# A nanobody against GspC: recognition, one side chain at a time

A lone phenylalanine sits on a helix of the target site, in the company of two methionines and an isoleucine, with arginines and a tyrosine nearby. This surface belongs to GspC, a type II secretion protein of Escherichia coli, and the binder is a nanobody. All structures and binding effects described here are predicted by computation, and none has been measured.

Target sequence: MRQALAKDPQKIFNYIQLTPVRKEGIVGYAVKPGADRSLFDVSGFREGDIAIALNQQDFTDPRAMIALMRQLPSMDSIQLTVLRKGARHDISIALR

Starting nanobody: EVQLVESGGGLVQAGGSLRLSCVASGISSSIDMVAWYRQPPGNERDWVATIVEDATDYADSVKGRFTVSRDNAKNTLYLQMNSLEPEDTATYYCWDMNRAIWGQGTLVTVSS

Backbone model:
């Protein structure tokens, strides 16, 4: 996984899919498993989770997604904050 | 079901310009996160540019020469390519990031 993401960071979407949730602009990303569920299943996500922060930065700024794609090759983990039934949960996705 | 179709490729002389289009069909929702990639002959697919909403990012090799834009009314992404060089020769693909869907590609050939 790590070598594949270092070479080709878009492969993260084979494991975790993020679908924009919109009202007036993006308010978060609905989290779904990719074709390879392994990472989703072990990371503590549940259906209906909406990612609202990445590495403690607000995900409503589309530049956060761009920064993630740039940083993925060197990251050891991804820290997400999700809304789940109105409450915040912190999820760590291990890339190593 | 969403399908992406690239167009606008062709033969152009060095220093010239082309505008590529990526049209999404079967859409009930907008194309939110899209990237352009290119595959030079005999090489691996390389990232070119990304657009997320109104934020853009470019590979260093194309920064200042290529511009990505979106027309939401037409569900169309554009890649404006200026000051083309022979090393820009490649098949260009658009990629829908959140749906993980590739287009079929459009060939760009830049002659010296």

Residues are numbered sequentially along each chain, without an antibody numbering scheme. The target offers a helical face, including Gln10, Phe13 and the stretch from Pro62 to Arg70. Beside it lie strands carrying Leu18, Pro20, Arg22 and Tyr29, and a loop carrying Ile26. Each variant is made from, and compared with, the best design so far, called the parent.

## 1. M33H and A55V

With M33H in CDR1 and A55V in CDR2, predicted binding is greatly improved. The binder's Met33 lies against target Met65, whereas histidine turns to the strands, touching Pro20 and Tyr29 and hydrogen-bonding to the tyrosine. Binder Val55 keeps alanine's contact with target Pro62 and trades Arg63 for Ile66, a natural partner for a branched hydrocarbon.

Elsewhere, the binder's Thr50 and Trp95 reach target Met69, and its Met97 takes over Met65, while Asp32 and Glu53 lose contacts with the target's prolines. The gain cannot be divided between the two edits, and both are carried forward.

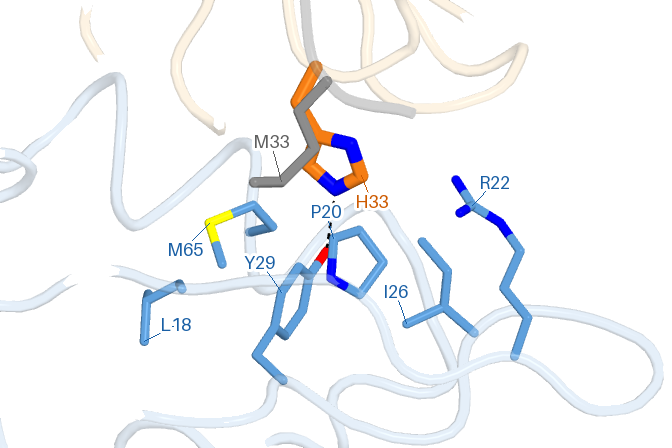
M33H near target Pro20, Tyr29 and Met65, with the old side chain in gray, the new one in orange and target residues in blue. The close-ups each come from a single predicted structure, whose polar contacts are dashed; the text goes by what most predictions agree on, which may be fewer bonds.

## 2. T50D and A100I

The variant carrying T50D in CDR2 and A100I in CDR3 falls far behind in the prediction. In the parent, Thr50 touches target Met69, and Ala100 rests against target Phe13 and Asn14. The variant has no reliable bound arrangement. A charge beside methionine could be costly, as could extra bulk against the helix, but either edit might be responsible.

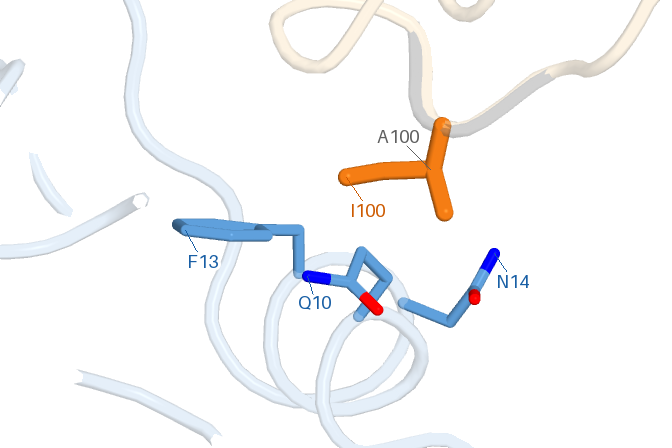
A100I superposed on the parent's pose, beside target Gln10, Phe13 and Asn14.

## 3. W95T

W95T, in CDR3, is strongly disfavored by the calculation. The binder's tryptophan spans target Gln10, Phe13 and Met69, while threonine only grazes Gln10. Binder Thr50, Met97 and Asn98 also lose contacts, and new ones from Glu53 and Met97 do not compensate. The broad indole ring probably bridges the helices in a way that a small side chain cannot.

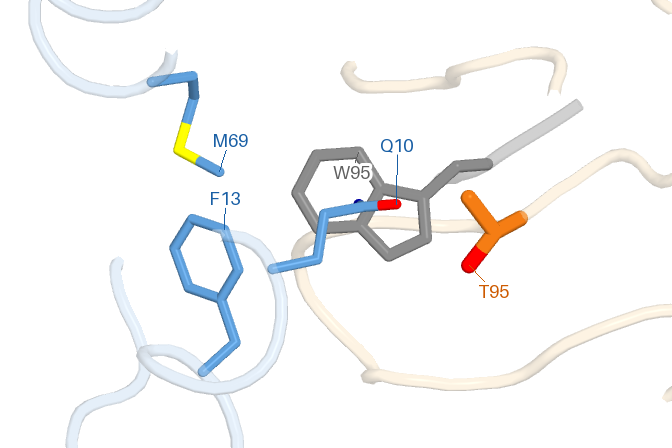
W95T with target Gln10, Phe13 and Met69.

## 4. D57N

Predicted binding is sharply reduced by D57N in CDR2. The parent's Asp57 lies against target Ile66 and forms a salt bridge with target Arg70. With asparagine, the complex cannot be modelled with confidence. Since the two side chains are nearly the same shape, the missing negative charge is the likely cause.

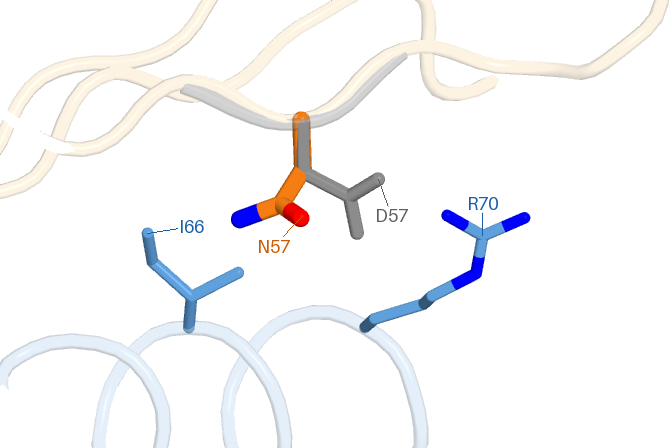
D57N overlaid on the parent's pose, with target Ile66 and Arg70.

## 5. V55P

The V55P variant is far inferior by the score. Binder Val55 sits against target Pro62 and Ile66, but no dependable pose emerges with proline. Although also nonpolar, proline restricts the backbone and removes its amide hydrogen, which may distort CDR2. Valine stays.

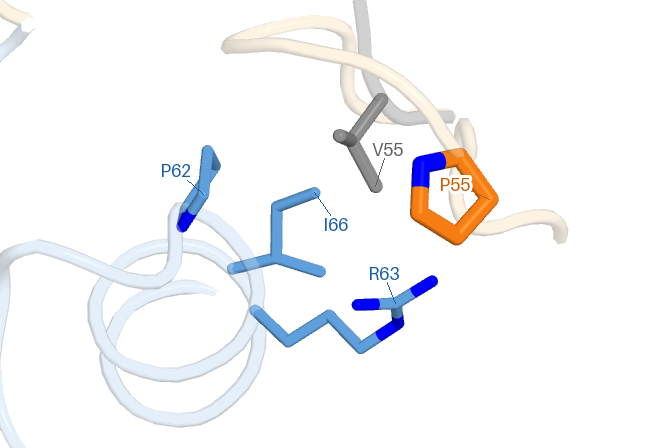
V55P placed on the parent's pose, near target Pro62, Arg63 and Ile66.

## 6. E53W

E53W, also in CDR2, leaves predicted binding essentially unchanged. The binder's glutamate pairs with target Arg22 and touches Ile26, whereas tryptophan spreads over Pro20, Arg22 and Pro62. Binder Asp32 also loses its salt bridge to Arg22, and His33 its contact with Pro20. The ring's new contacts may roughly repay these losses, and the edit is not kept.

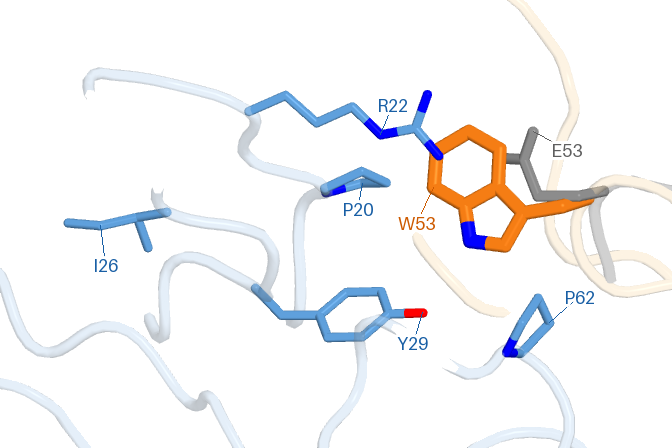
E53W among target Pro20, Arg22, Ile26 and Pro62.

## 7. E53Q

With E53Q, the variant comes out ahead in the prediction. Glutamine keeps the contact with target Ile26 and gives up the salt bridge to Arg22, while binder His33 slips away from target Pro20.

The contacts show only losses, so they do not explain the gain. Perhaps, with binder Asp32 already paired to Arg22, a second carboxylate costs more to strip of water than it returns. This variant becomes the parent.

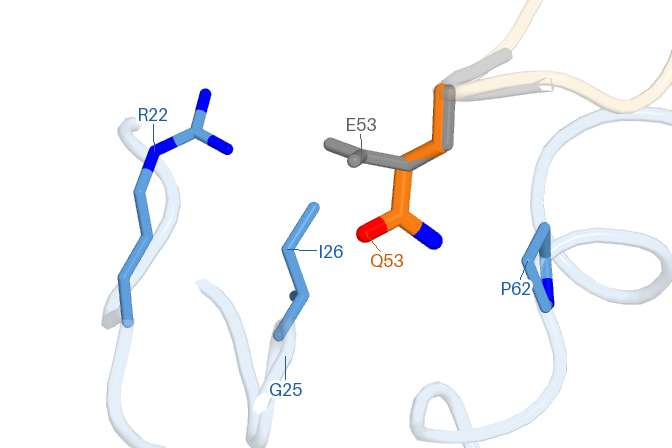
E53Q beside target Arg22, Ile26 and Pro62.

## 8. Y58G

The calculation is indifferent to Y58G in CDR2. The binder's Tyr58 hydrogen-bonds to target Arg70 through its backbone, and glycine does the same. The aromatic ring apparently adds little to the interface. With nothing gained, the parent keeps tyrosine.

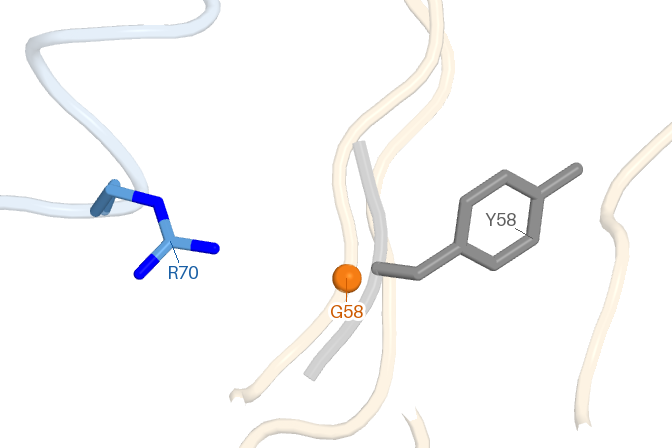
Y58G and target Arg70.

## 9. D57Q and N98F

Combining D57Q with the CDR3 edit N98F greatly reduces predicted binding. The first removes the binder's charged partner for target Arg70. The second replaces an asparagine that touches target Pro20 and hydrogen-bonds to the backbone of Leu18, a bond that phenylalanine's ring cannot make. The variant's pose is uncertain. Given variant 4, the lost charge could suffice, so the effect of N98F remains unknown.

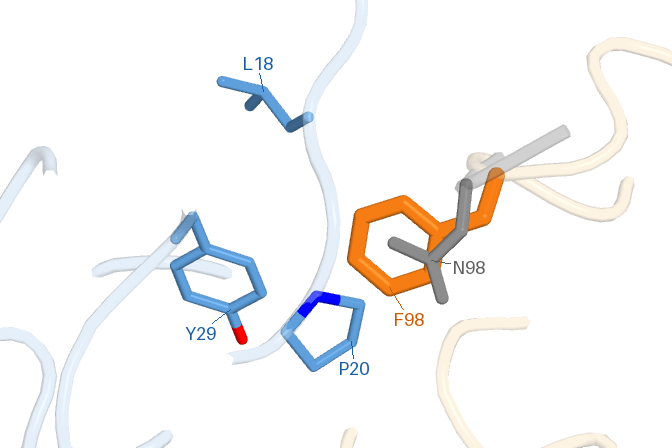
N98F near target Leu18, Pro20 and Tyr29.

## 10. D57N

D57N, now made in the parent that carries Gln53, is again heavily disfavored by the calculation. No trustworthy pose replaces the one in which binder Asp57 meets target Ile66 and Arg70. The same result in two backgrounds strengthens the inference that this arginine needs a carboxylate opposite it.

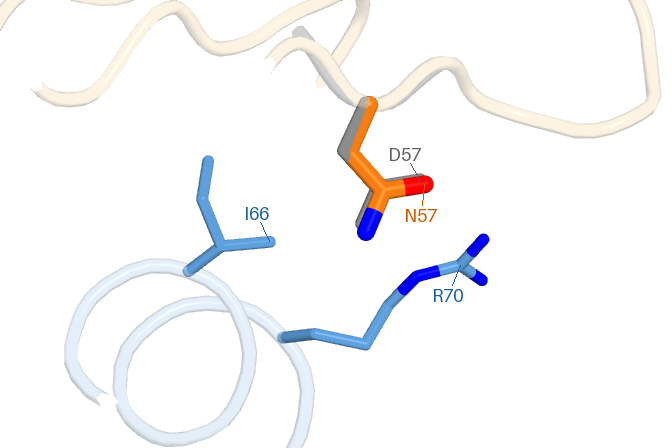
D57N laid over the parent's pose, next to target Ile66 and Arg70.

## 11. D32N

D32N, in CDR1, puts the variant far behind in the prediction. Asp32 is the parent's only salt-bridge partner for target Arg22, and with the neutral amide the model finds no convincing arrangement. This arginine can evidently spare Glu53, but giving up the remaining acid appears costly.

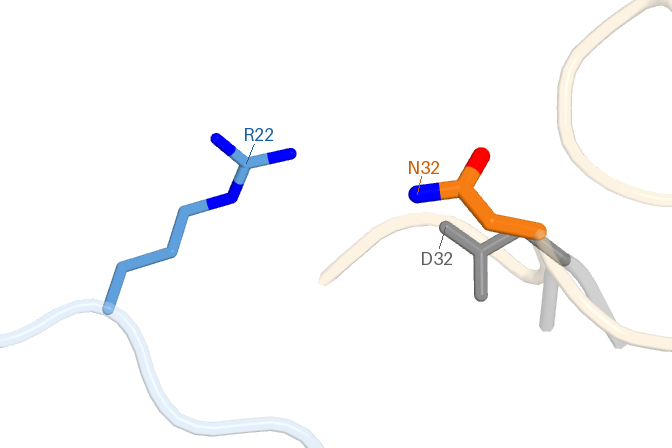
D32N opposite target Arg22.

## 12. D32N and W95H

Together, D32N and W95H are much inferior by the score. The binder loses its charge opposite target Arg22, and a smaller, more polar ring replaces the tryptophan that covers target Gln10, Phe13 and Met69. The pose is again unreliable. Because D32N alone does as much, the variant says little about histidine at position 95.

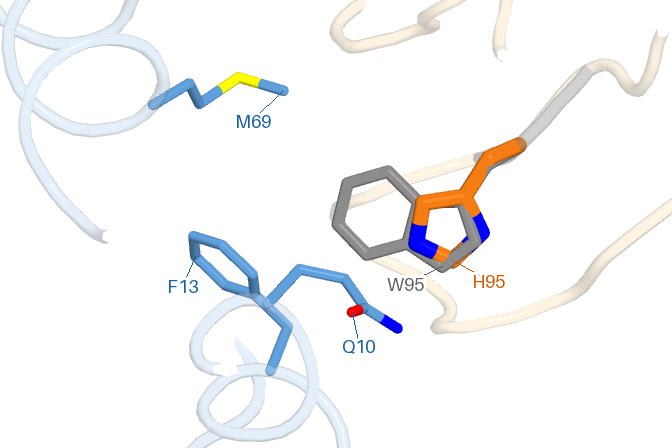
W95H set on the parent's pose, with target Gln10, Phe13 and Met69.

## 13. D32N and N98M

Predicted binding drops steeply when D32N is paired with N98M. Binder Asn32 holds no steady contact with the target. Binder Met98 lies along target Leu18, Pro20 and Tyr29, but lacks asparagine's hydrogen bond to the Leu18 backbone. These nonpolar contacts do not make up for the losses, although N98M alone is untested.

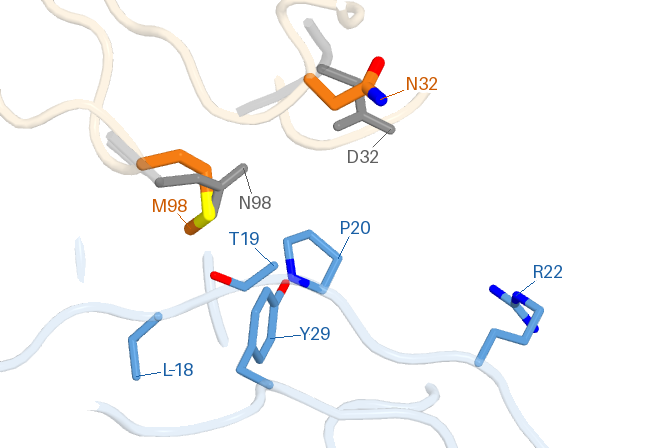
N98M and D32N, with target Leu18, Pro20, Arg22 and Tyr29.

## 14. M97I

M97I, in CDR3, is favored by the calculation. Isoleucine touches the same target residues as methionine: Phe13, Met65 and Met69. Two framework contacts also appear, with binder Tyr37 meeting target Met69 and binder Asp60 forming a salt bridge to target Arg70.

A branched side chain has less freedom to lose on binding, and it may seat the nanobody more snugly on this hydrophobic patch. The edit is carried forward.

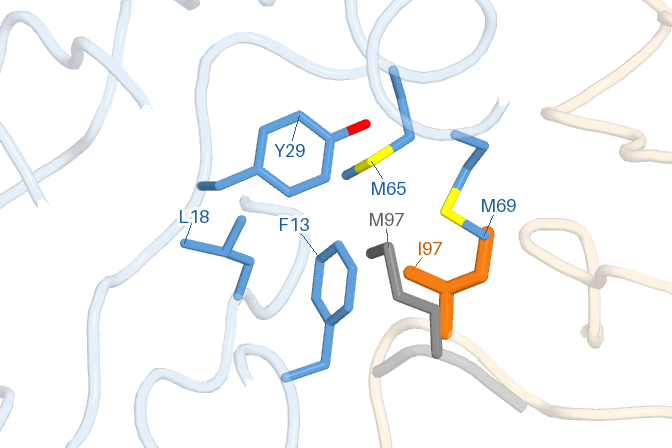
M97I among target Phe13, Met65 and Met69.

## 15. Y58D

With Y58D, the variant is about level with the parent by the score. The binder's backbone hydrogen bond to target Arg70 persists, and the new carboxylate finds no salt bridge. As with glycine, the side chain seems to matter little here, and the edit is set aside.

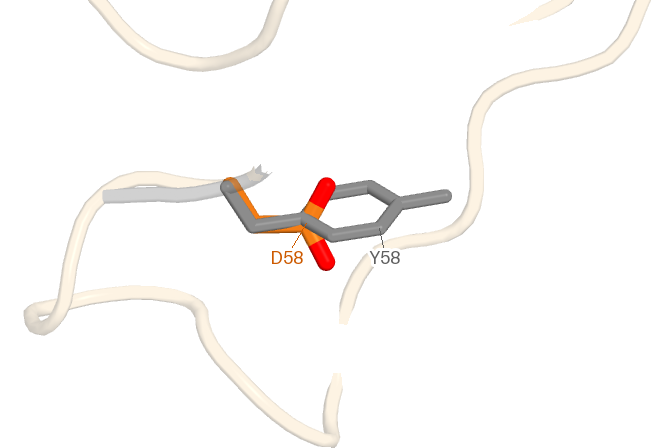
Y58D, with no target residue close enough to be drawn.

## 16. D32Q

D32Q brings a large reduction in predicted binding. Glutamine reaches farther than the binder's aspartate, but has no charge with which to pair with target Arg22, and the complex has no well-defined pose. Extra length does not seem to make an amide an adequate substitute.

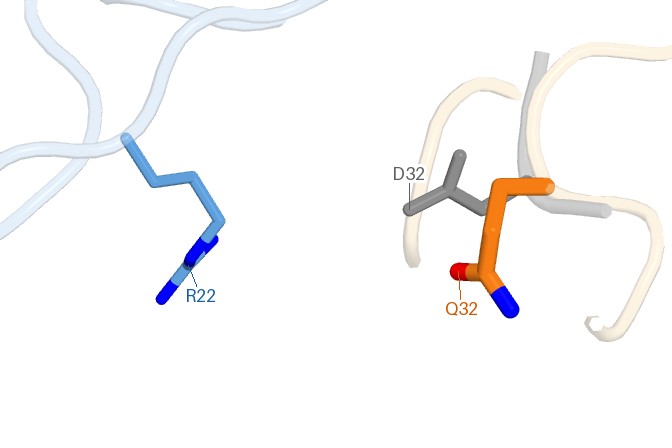
D32Q facing target Arg22.

## 17. D32W

The D32W variant trails far behind in the prediction. Tryptophan can stack against arginine, yet here it replaces the salt bridge to target Arg22 with no lasting contact. Binder Tyr37 gains a hydrogen bond to target Gln10 and Asp57 lies closer against Arg70, but Thr50 leaves Met69 and Ile97 leaves Met65. Every replacement tried for Asp32 removes its charge, which is the simplest explanation for their shared outcome.

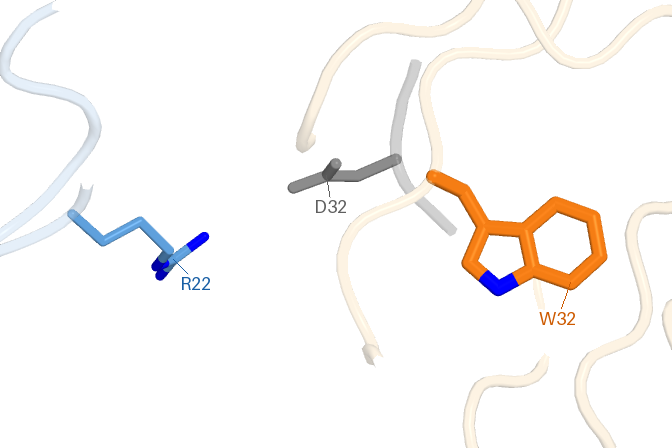
D32W with target Arg22.

## 18. Q53N

Shortening the side chain by Q53N gives a variant that is inferior by the score. The binder's glutamine rests against target Ile26, whereas asparagine only brushes Ile26 and Pro62. The amide is the same, so the loss probably reflects reach. Glutamine is retained.

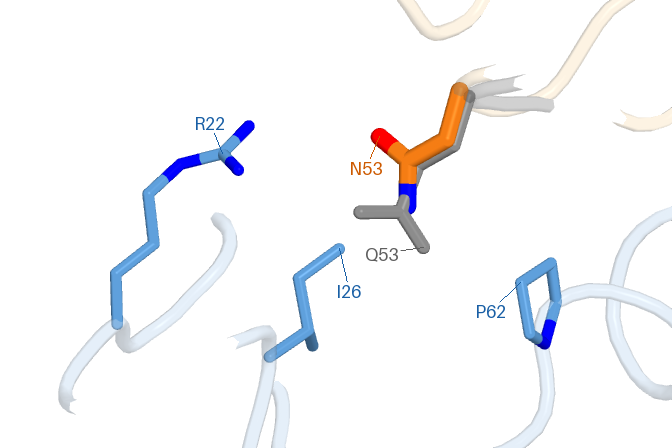
Q53N near target Arg22, Ile26 and Pro62.

## 19. H33L

The calculation strongly disfavors H33L. Leucine still touches target Tyr29 and adds Met65, but cannot make histidine's hydrogen bond to the tyrosine. Binder Gln53 gains a hydrogen bond to the backbone of target Ile26, and Ile97 reaches Leu18. However, binder Tyr37 and Ile97 both leave target Met69, and Asp60 parts from Arg70.

The histidine's bond may help to position the whole nanobody. This fits the gain in variant 1, where histidine replaces another nonpolar residue.

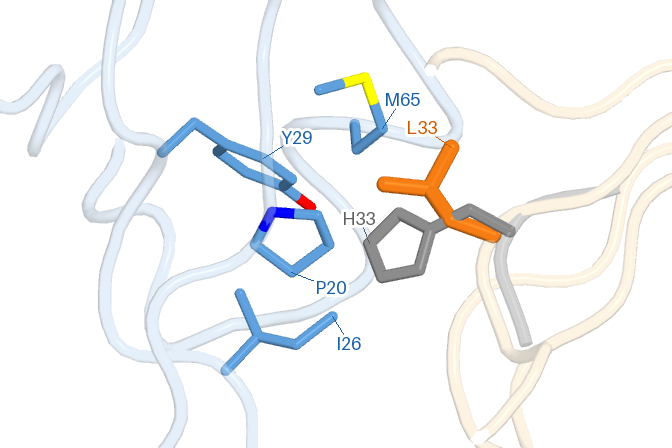
H33L among target Pro20, Ile26, Tyr29 and Met65.

## The resulting design

The best design is variant 14, which carries M33H, E53Q, A55V and M97I. Its predicted binding is greatly improved over the start, and its interface is modelled with confidence.

Final nanobody: EVQLVESGGGLVQAGGSLRLSCVASGISSSIDHVAWYRQPPGNERDWVATIVQDVTDYADSVKGRFTVSRDNAKNTLYLQMNSLEPEDTATYYCWDINRAIWGQGTLVTVSS

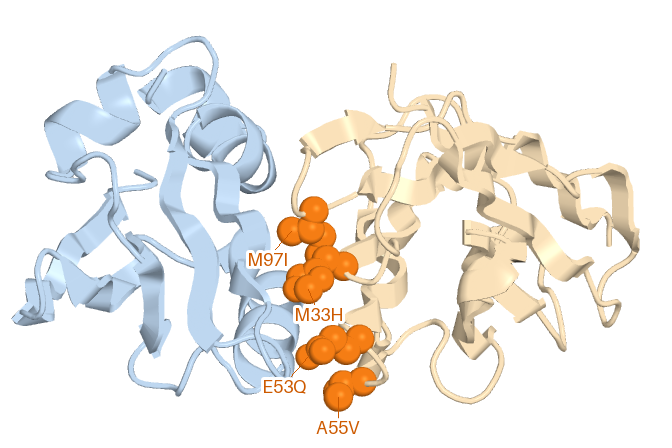
The whole final complex, with the target in pale blue, the binder in pale orange and the side chains that differ from the start as orange spheres.

## What this target asks of a binder

The predictions favor a hydrophobic center with an acid at either side. The target's Phe13, Met65 and Met69 are best served by a broad aromatic at binder position 95 and a branched aliphatic at 97. Binder Val52 and Val55 extend this cover over target Pro62 and Ile66.

Binder Asp32 pairs with target Arg22, and Asp57 with Arg70, supported by Asp60. On the strand side, the calculations favor His33, which hydrogen-bonds to target Tyr29, and a neutral Gln53 long enough to reach target Ile26. Binder position 58 works through its backbone and tolerates very different side chains.

The predictions argue against neutralizing the binder's Asp32 or Asp57, shrinking Trp95, shortening Gln53, or placing proline at 55 or leucine at 33. Thr50, Asn98 and Ala100 are changed only in combinations, so keeping them is a precaution. Contacts alone are an imperfect guide: on this surface, giving up one salt bridge improves predicted binding, while giving up another sharply reduces it.